The starting design was a helical minibinder of 92 residues, set against a largely helical patch of UDP-N-acetylglucosamine kinase from Cytophagales. All structures and binding outcomes described here were computed by a structure prediction model, and none was measured experimentally.

Target sequence: MNIYVIAGPPGIGKSTSGKNFIPRKTPIIDQDLAGYQYKKQGFSDYRDLASLSTQQKVRDHLFVQKNFALELNLGFSSHYEYLKSISGFDPSNRVHLLLFFTDNLSLCIDRAKIRHLSGGHEVKQEIIEEMYASTLPLFEQHKKLFSSVRLIDVQNTIITEPRQHSENLPAWISTNNLTGYLLN

Starting binder sequence: MSKEEERDLLIRFMLVDLINIFGVKGLFSPEERKAMLKLVEEIKKDPDSFTIEKLFNIVKETHGKDVKITPKKKEKMLKKADEYLEKIRALQ

A model of the two together, with the target as the first chain:
């Protein structure tokens, strides 16, 4: 079965645009949305409830062989350990990465602040900075996990397979010496 | 979709619905996965071989001794299983 991972640091815009890069009618499992819904209902443990509900949905889709998309930041090693447990459920599982990233940390911070002020989930600036800085290094470490990869730079309207020798990479990759984190 | 593929899918949906009534959370362990797939094959061969106790024993082993089925949950699981098994037998 096919598993689509919609990834990127908080505030990058993956929740807004992610559905545009997956097959039509693919269900999207979104832990942050579940957390918002539980918080709105008044549950103080809304984060734990969202985590368990998300795991239950993922389990059920894996068992009935139903394709799904998962929103997962992939900004911490623990996110990759979770993703390995999903892919290891069956040897035939194929994981497709949709990695949202751009050279604009301030965009992520500002959008996350606006979302929090509008009643959304709070993500502290230090956590956003850590995930942002770790996104490409962690991808480089775990890239063999993926059957396909797309880099989505919506700020520059660039969508590419991120190979080190690709001529259509976003310019900020070479400018910031990030080419070594990409696919061979 | 073939009758055989439809039967397999109905069995998988039944087991998922029953586990959700039981209130099991989280992913399947590797051992749970193997036991669940074995149970699918047993039901494919003989739908009348299924009991809720077979499913409970799989879940109890991975979720500890404190997992209990209330009489209300058991009644709901029996009703749901009967609905599915009727459809599964009809596709023989």
């Amino acid at each position: 079965m096919n598993i689509y991972v919609i990834a990127g640091p908080p505030g990058i815009g993956k929740s807004t645009s992610g559905k545009n890069f997956i097959p039509r009618k693919t269900p999207i499992i979104d832990q942050d949305l579940a957390g918002y819904q539980y918080k709105k209902q008044g549950f103080s443990d809304y984060r734990d409830l969202a985590s368990l509900s998300t795991q239950q949905k993922v389990r059920d889709h894996l068992f009935v062989q139903k394709n799904f998309a998962l929103e997962l930041n992939l900004g911490f090693s623990s996110h990759y350990e979770y993703l390995k447990s999903i892919s290891g459920f069956d040897p035939s599982n194929r994981v497709h990465l949709l990695l949202f990233f751009t050279d604009n940390l301030s965009l992520c911070i500002d959008r996350a602040k606006i979302r929090h002020l509008s009643g959304g989930h709070e993500v502290k600036q230090e956590i956003i900075e850590e995930m942002y800085a770790s996104t490409l290094p962690l991808f480089e470490q775990h890239k063999k996990l993926f059957s396909s990869v797309r880099l989505i730079d919506v700020q520059n309207t660039i969508i590419t397979e991120p190979r080190q020798h690709s001529e259509n990479l976003p310019a900020w990759i070479s400018t910031n010496n990030l080419t070594g984190y990409l696919l061979n | 979709m073939s009758k055989e593929e439809e039967r397999d899918l109905l069995i998988r949906f039944m087991l998922v619905d029953l586990i959700n009534i039981f209130g099991v959370k989280g992913l399947f362990s590797p051992e749970e996965r193997k036991a669940m797939l074995k149970l699918v094959e047993e039901i494919k061969k003989d739908p009348d071989s299924f009991t809720i106790e077979k499913l409970f024993n799989i879940v109890k082993e991975t979720h500890g001794k404190d997992v209990k089925i209330t009489p209300k949950k058991k009644e709901k699981m029996l009703k749901k299983a009967d609905e599915y098994l009727e459809k599964i037998r009809a596709l023989q």

The binder's first helix lay across target F63 and V64, with binder R12 hydrogen-bonded to the F63 backbone and binder N20 to target Q56, R59 and D60. The following loop settled around target R59, and the second helix reached target F63 and F89. Each candidate was built from, and compared with, the best design so far, called the reference.

## Candidate 1: K25->E and R33->K

Together, K25->E in the loop and R33->K in the second helix left predicted binding about the same. E25 still rested against target L52, although binder residues 25 and 20 lost their hydrogen bonds to target Q56. K33, long and positive like arginine, preserved the packing and backbone hydrogen bond with target F89. The starting design remained the reference.

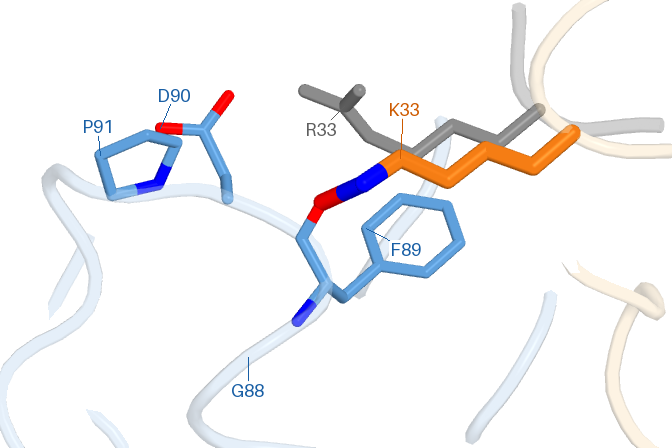
R33->K near target F89 and D90, with the old side chain in gray, the new one in orange and target residues in blue. Only one of the repeated predictions is pictured each time, with dashes for its possible hydrogen bonds; the text counts only contacts that most of the models share.

## Candidate 2: V16->M

The first-helix substitution V16->M was predicted to impair binding severely and was dropped. Valine had nestled against target D60, F63 and V64, whereas the methionine variant could not be placed reliably. The longer side chain may have needed more room than this site offered.

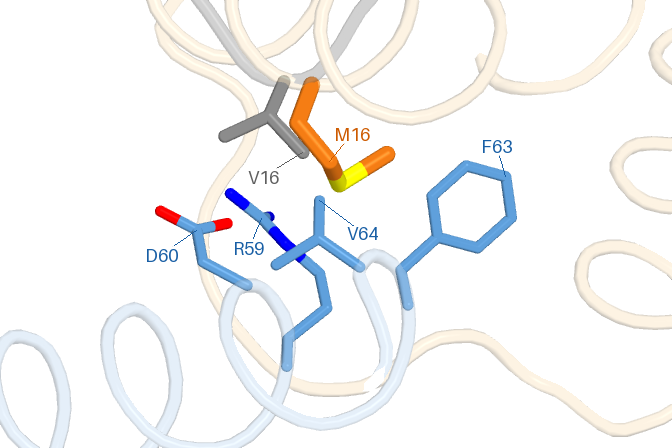
V16->M beside target R59, D60, F63 and V64.

## Candidate 3: G26->Y

With G26->Y in the loop, the candidate was predicted to bind more weakly, and the reference stood. Glycine had only grazed target L52, Q55, Q56 and R59, and no dependable complex emerged with tyrosine. A large ring could have crowded the target helix or restricted the loop's backbone.

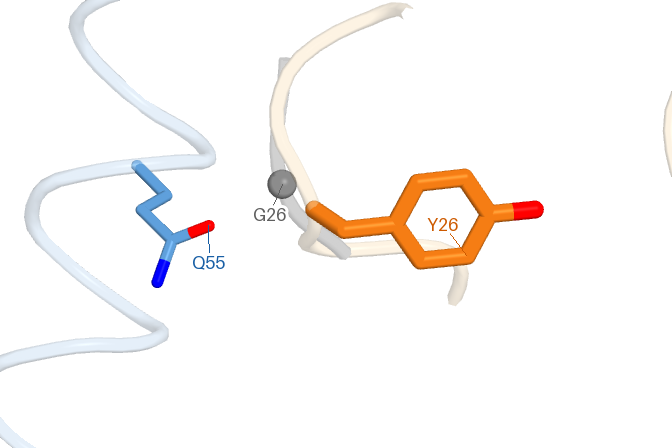
G26->Y beside target Q55.

## Candidate 4: V16->M and G23->N

Pairing V16->M with the loop substitution G23->N gave a predicted loss, and the pair was not kept. Unlike V16, G23 had made no lasting target contact. The loss was milder than with methionine alone, so asparagine may have compensated in part, but the candidate's placement was too uncertain to show how.

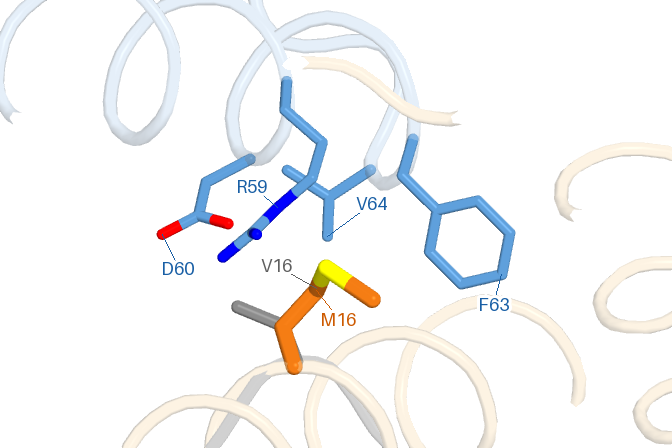
V16->M with target R59, D60, F63 and V64.

## Candidate 5: N20->H

N20->H, in the first helix, was predicted to impair binding and was set aside. Asparagine had hydrogen-bonded to target Q56, R59 and D60, a polar cluster suited to an amide that both donates and accepts. The histidine variant had no reliable placement, perhaps because a rigid ring could not reproduce that geometry.

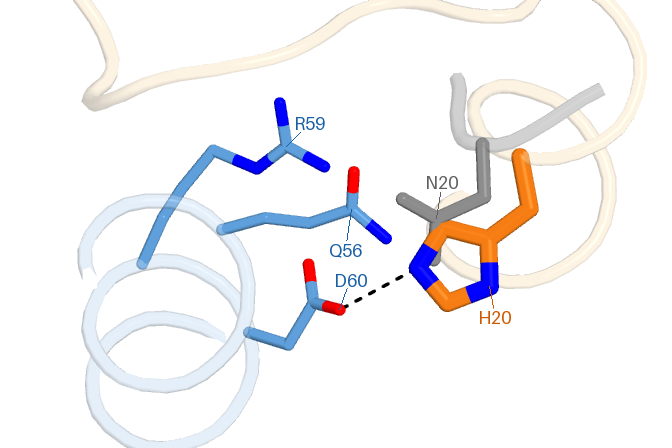
N20->H among target Q56, R59 and D60.

## Candidate 6: L27->I

The loop substitution L27->I brought a predicted loss, so leucine stayed. It had lain against target V58, R59 and Y82, while the contacts of isoleucine could not be established. Since the two are isomers, shape was the likely cause: isoleucine branches closer to the backbone.

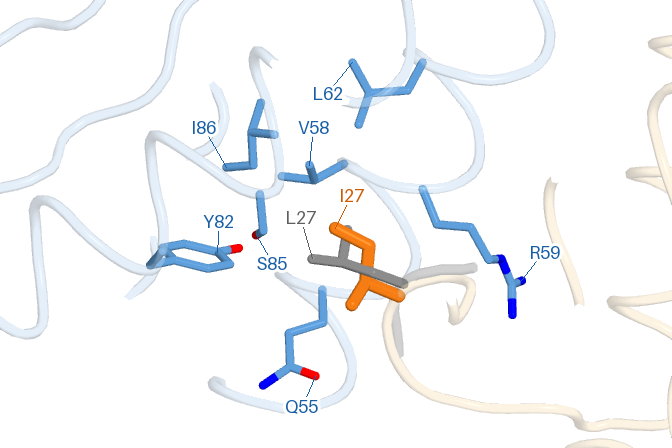
L27->I near target V58, R59, L62 and Y82.

## Candidate 7: V24->Y and M36->V

A candidate carrying V24->Y in the loop and M36->V in the second helix was predicted to bind far more weakly and was discarded. The V24 backbone had hydrogen-bonded to target R59, and M36 had leaned on target F63. No trustworthy arrangement replaced these contacts. Tyrosine might have distorted the loop, or valine fallen short of F63.

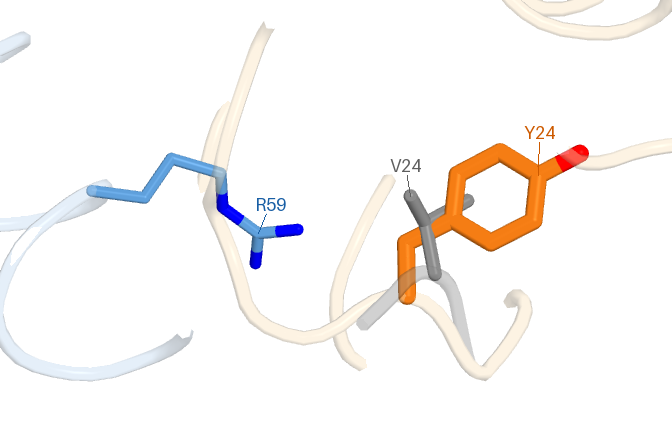
V24->Y near target R59, with the variant laid onto the earlier design's pose.

## Candidate 8: R33->K, K34->A and M36->L

Three second-helix substitutions, R33->K, K34->A and M36->L, produced a large predicted gain, and this candidate became the reference. K33 retained the packing and backbone hydrogen bond with target F89 and added a salt bridge to target D90. L36 took methionine's place against target F63, while position 34 had no steady contact before or after.

The interface also shifted elsewhere. The binder's G26 backbone gained a hydrogen bond to target Q55, binder L27 exchanged target V58 for L62, and binder N20 traded its hydrogen bond to target Q56 for packing. The salt bridge, a less flexible leucine and a helix-favoring alanine could all have helped, but none was tested alone.

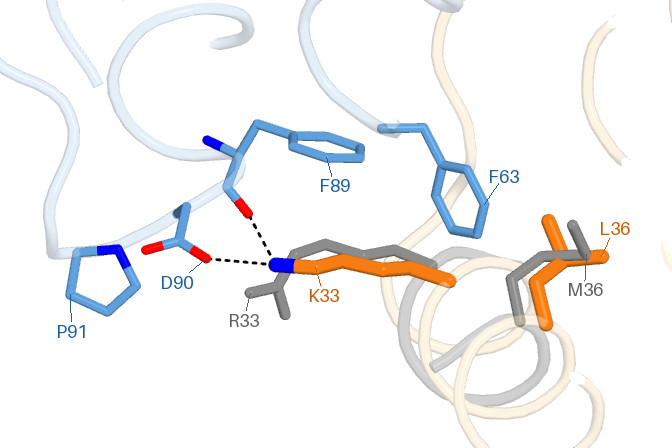
R33->K and M36->L with target F63, F89 and D90.

## Candidate 9: F28->Q

F28->Q in the loop was predicted to impair binding greatly and was rejected. Phenylalanine had spanned target R59, F63 and F89, where an aromatic ring suits both the flat charged group of arginine and the neighboring rings. The glutamine variant found no convincing position, probably because a polar amide could not replace that packing.

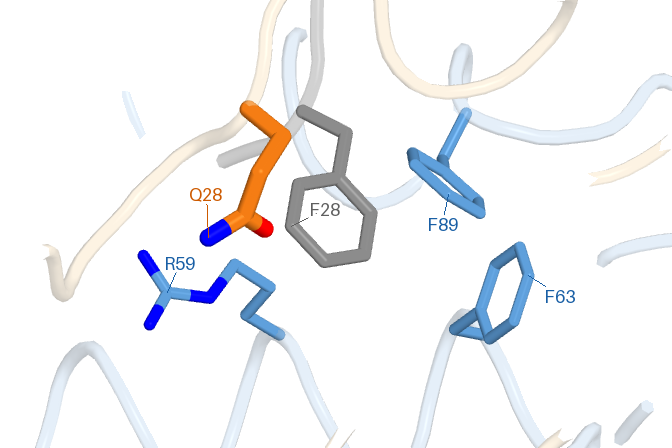
F28->Q near target R59, F63 and F89, with the variant superimposed on the earlier design's pose.

## Candidate 10: V16->M

On the new reference, V16->M gave a predicted loss, and valine was retained. This time methionine was modelled against target D60 and F63, just as valine was. The contacts therefore did not explain the loss, although a poorer fit of the longer chain remained plausible.

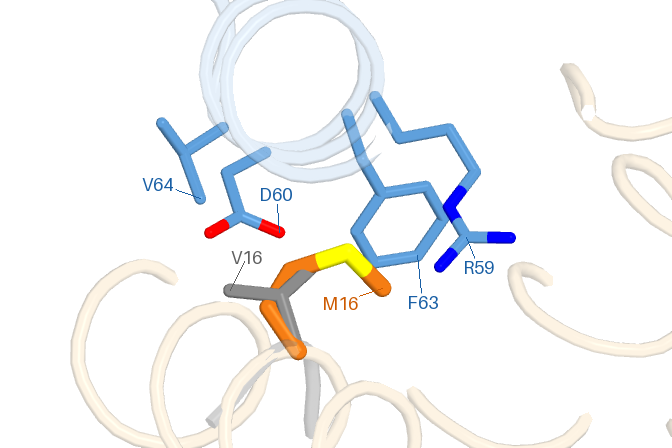
V16->M alongside target R59, D60, F63 and V64.

## Candidate 11: R12->E and K33->L

Combining R12->E in the first helix with K33->L in the second led to a large predicted loss, and neither was adopted. R12 had hydrogen-bonded to the target's F63 backbone and lain along F63 and V64, while K33 had engaged target F89 and D90. The new complex was too uncertain to read. Neither replacement side chain normally donates hydrogen bonds, and leucine cannot form a salt bridge, so either could have been responsible.

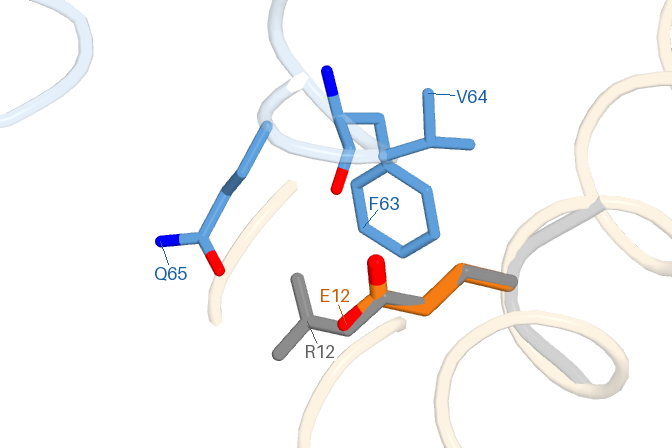
R12->E near target F63, V64 and Q65, with the variant laid onto the earlier design's pose.

## Candidate 12: K3->S and V16->R

With K3->S and V16->R in the first helix, the binder was predicted to bind far more weakly, leaving the reference unchanged. Position 3 had no steady target contact in either form. R16 stayed against target D60 but met V64 in place of F63. Binder N20, G26 and L27 also lost their recently gained contacts with target Q56, Q55 and L62, respectively. This suggested that the bulky arginine displaced the binder, though its effect was not isolated.

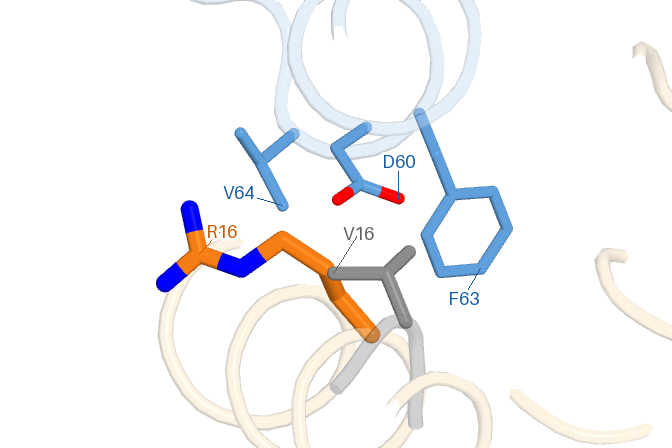
V16->R beside target D60, F63 and V64.

## Candidate 13: D82->K

The charge reversal D82->K, in the binder's fourth helix, was predicted to impair binding and was not kept. Neither side chain made steady contact with the target, yet binder V40 lost its packing against target F63. The effect was presumably indirect, and the contacts did not reveal its route.

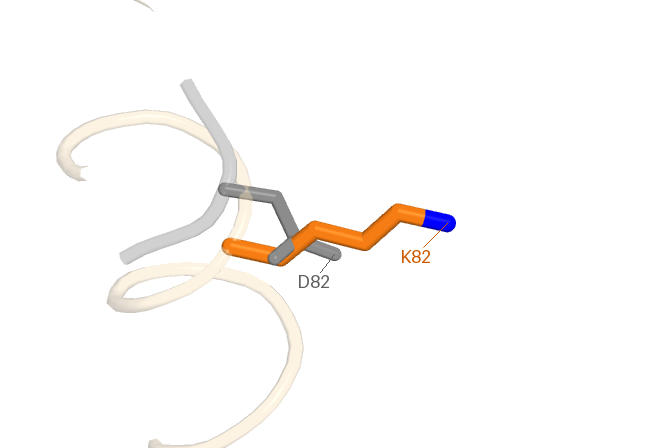
D82->K, with no target residue close enough to be drawn.

## Candidate 14: I19->V and G23->N

I19->V in the first helix and G23->N in the loop were together predicted to improve binding, and both entered the reference. Position 19 only brushed target R59 before and after. G23 had skimmed target L52 and Q56, whereas N23 settled against L52. That added contact offered a plausible explanation, consistent with candidate 4, although valine may also have contributed.

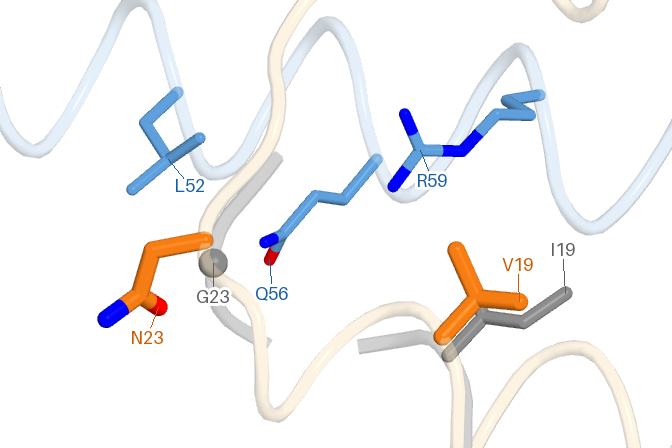
G23->N and I19->V with target L52, Q56 and R59.

## Candidate 15: N23->Y and L37->R

N23->Y in the loop, with L37->R in the second helix, caused a large predicted loss, so the reference stood. N23 had touched target L52 and L37 had helped cover target F63, but the variant could not be positioned with confidence. Tyrosine may have been too bulky, or a charge poorly tolerated beside the F63 ring.

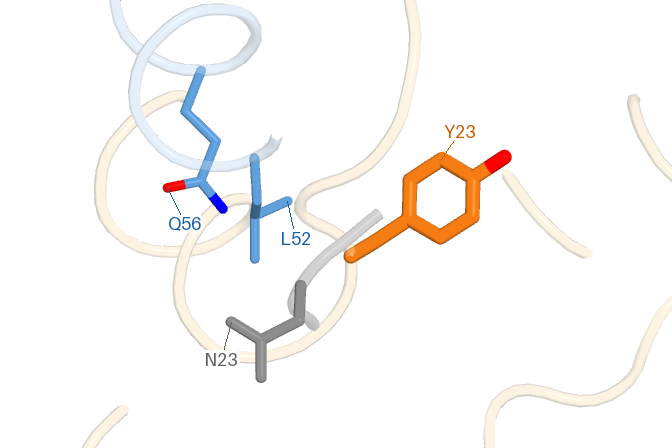
N23->Y near target L52 and Q56, with the variant superimposed on the earlier design's pose.

## Candidate 16: F13->K

With F13->K in the first helix, the candidate was predicted to bind more tightly and became the reference. Phenylalanine had rested on target V64, which lysine scarcely reached, so the contacts did not account for the gain. Lysine may have suited an exposed edge better, or eased repulsion between binder D17 and target D60.

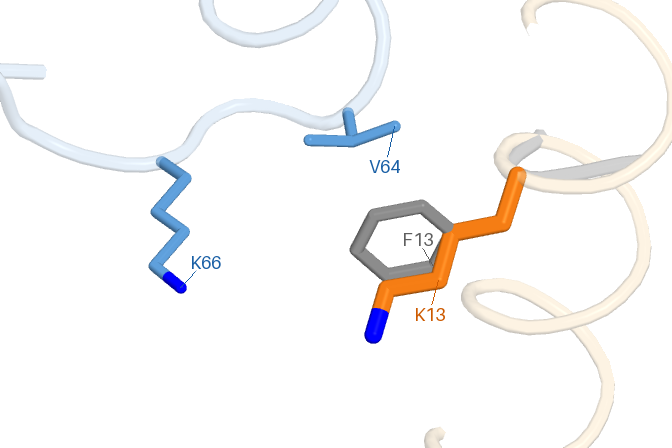
F13->K near target V64 and K66.

## The resulting design and the target's preferences

Candidate 16 was the best design overall and was predicted to bind far more tightly than the start. It carried F13->K, I19->V, G23->N, R33->K, K34->A and M36->L.

Final binder sequence: MSKEEERDLLIRKMLVDLVNIFNVKGLFSPEEKAALLKLVEEIKKDPDSFTIEKLFNIVKETHGKDVKITPKKKEKMLKKADEYLEKIRALQ

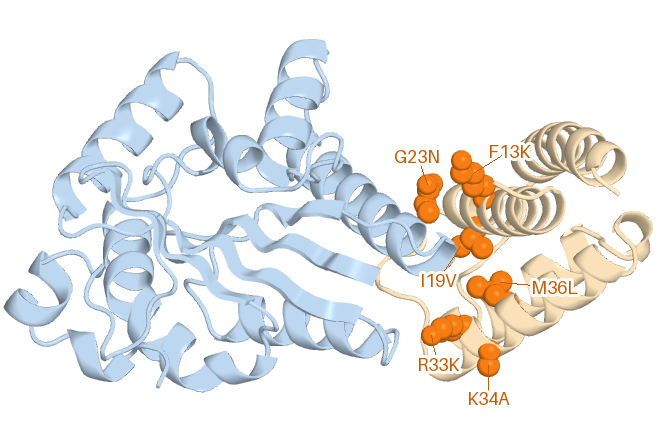
The final complex, with the target in pale blue, the binder in pale orange and side chains that differ from the start as orange spheres.

The predictions favored a nonpolar enclosure for target F63, formed by a compact valine at binder position 16, an aromatic ring at 28 that also reached target R59 and F89, and the aliphatic L36, L37 and V40. Positive hydrogen-bond donors flanked it: binder R12 at the target's F63 backbone, and binder K33 at target F89 and D90.

Along the target's stretch from L52 to L62, the predictions favored asparagine at binder position 20 for hydrogen bonding and leucine at 27 for packing. The best design also placed asparagine at 23 against target L52 and kept V24 and G26, whose backbones bonded to target R59. Binder position 13 fared better with lysine than with phenylalanine.

The predictions argued against long side chains at binder position 16, histidine at 20, a bulky ring at 26, isoleucine at 27 and a polar amide at 28. Changes to avoid on less direct evidence, since they came in pairs, were loss of positive charge at 12 and 33, tyrosine at 23 or 24, valine at 36 and arginine at 37. Even away from the interface, reversing the charge of binder D82 carried a predicted cost.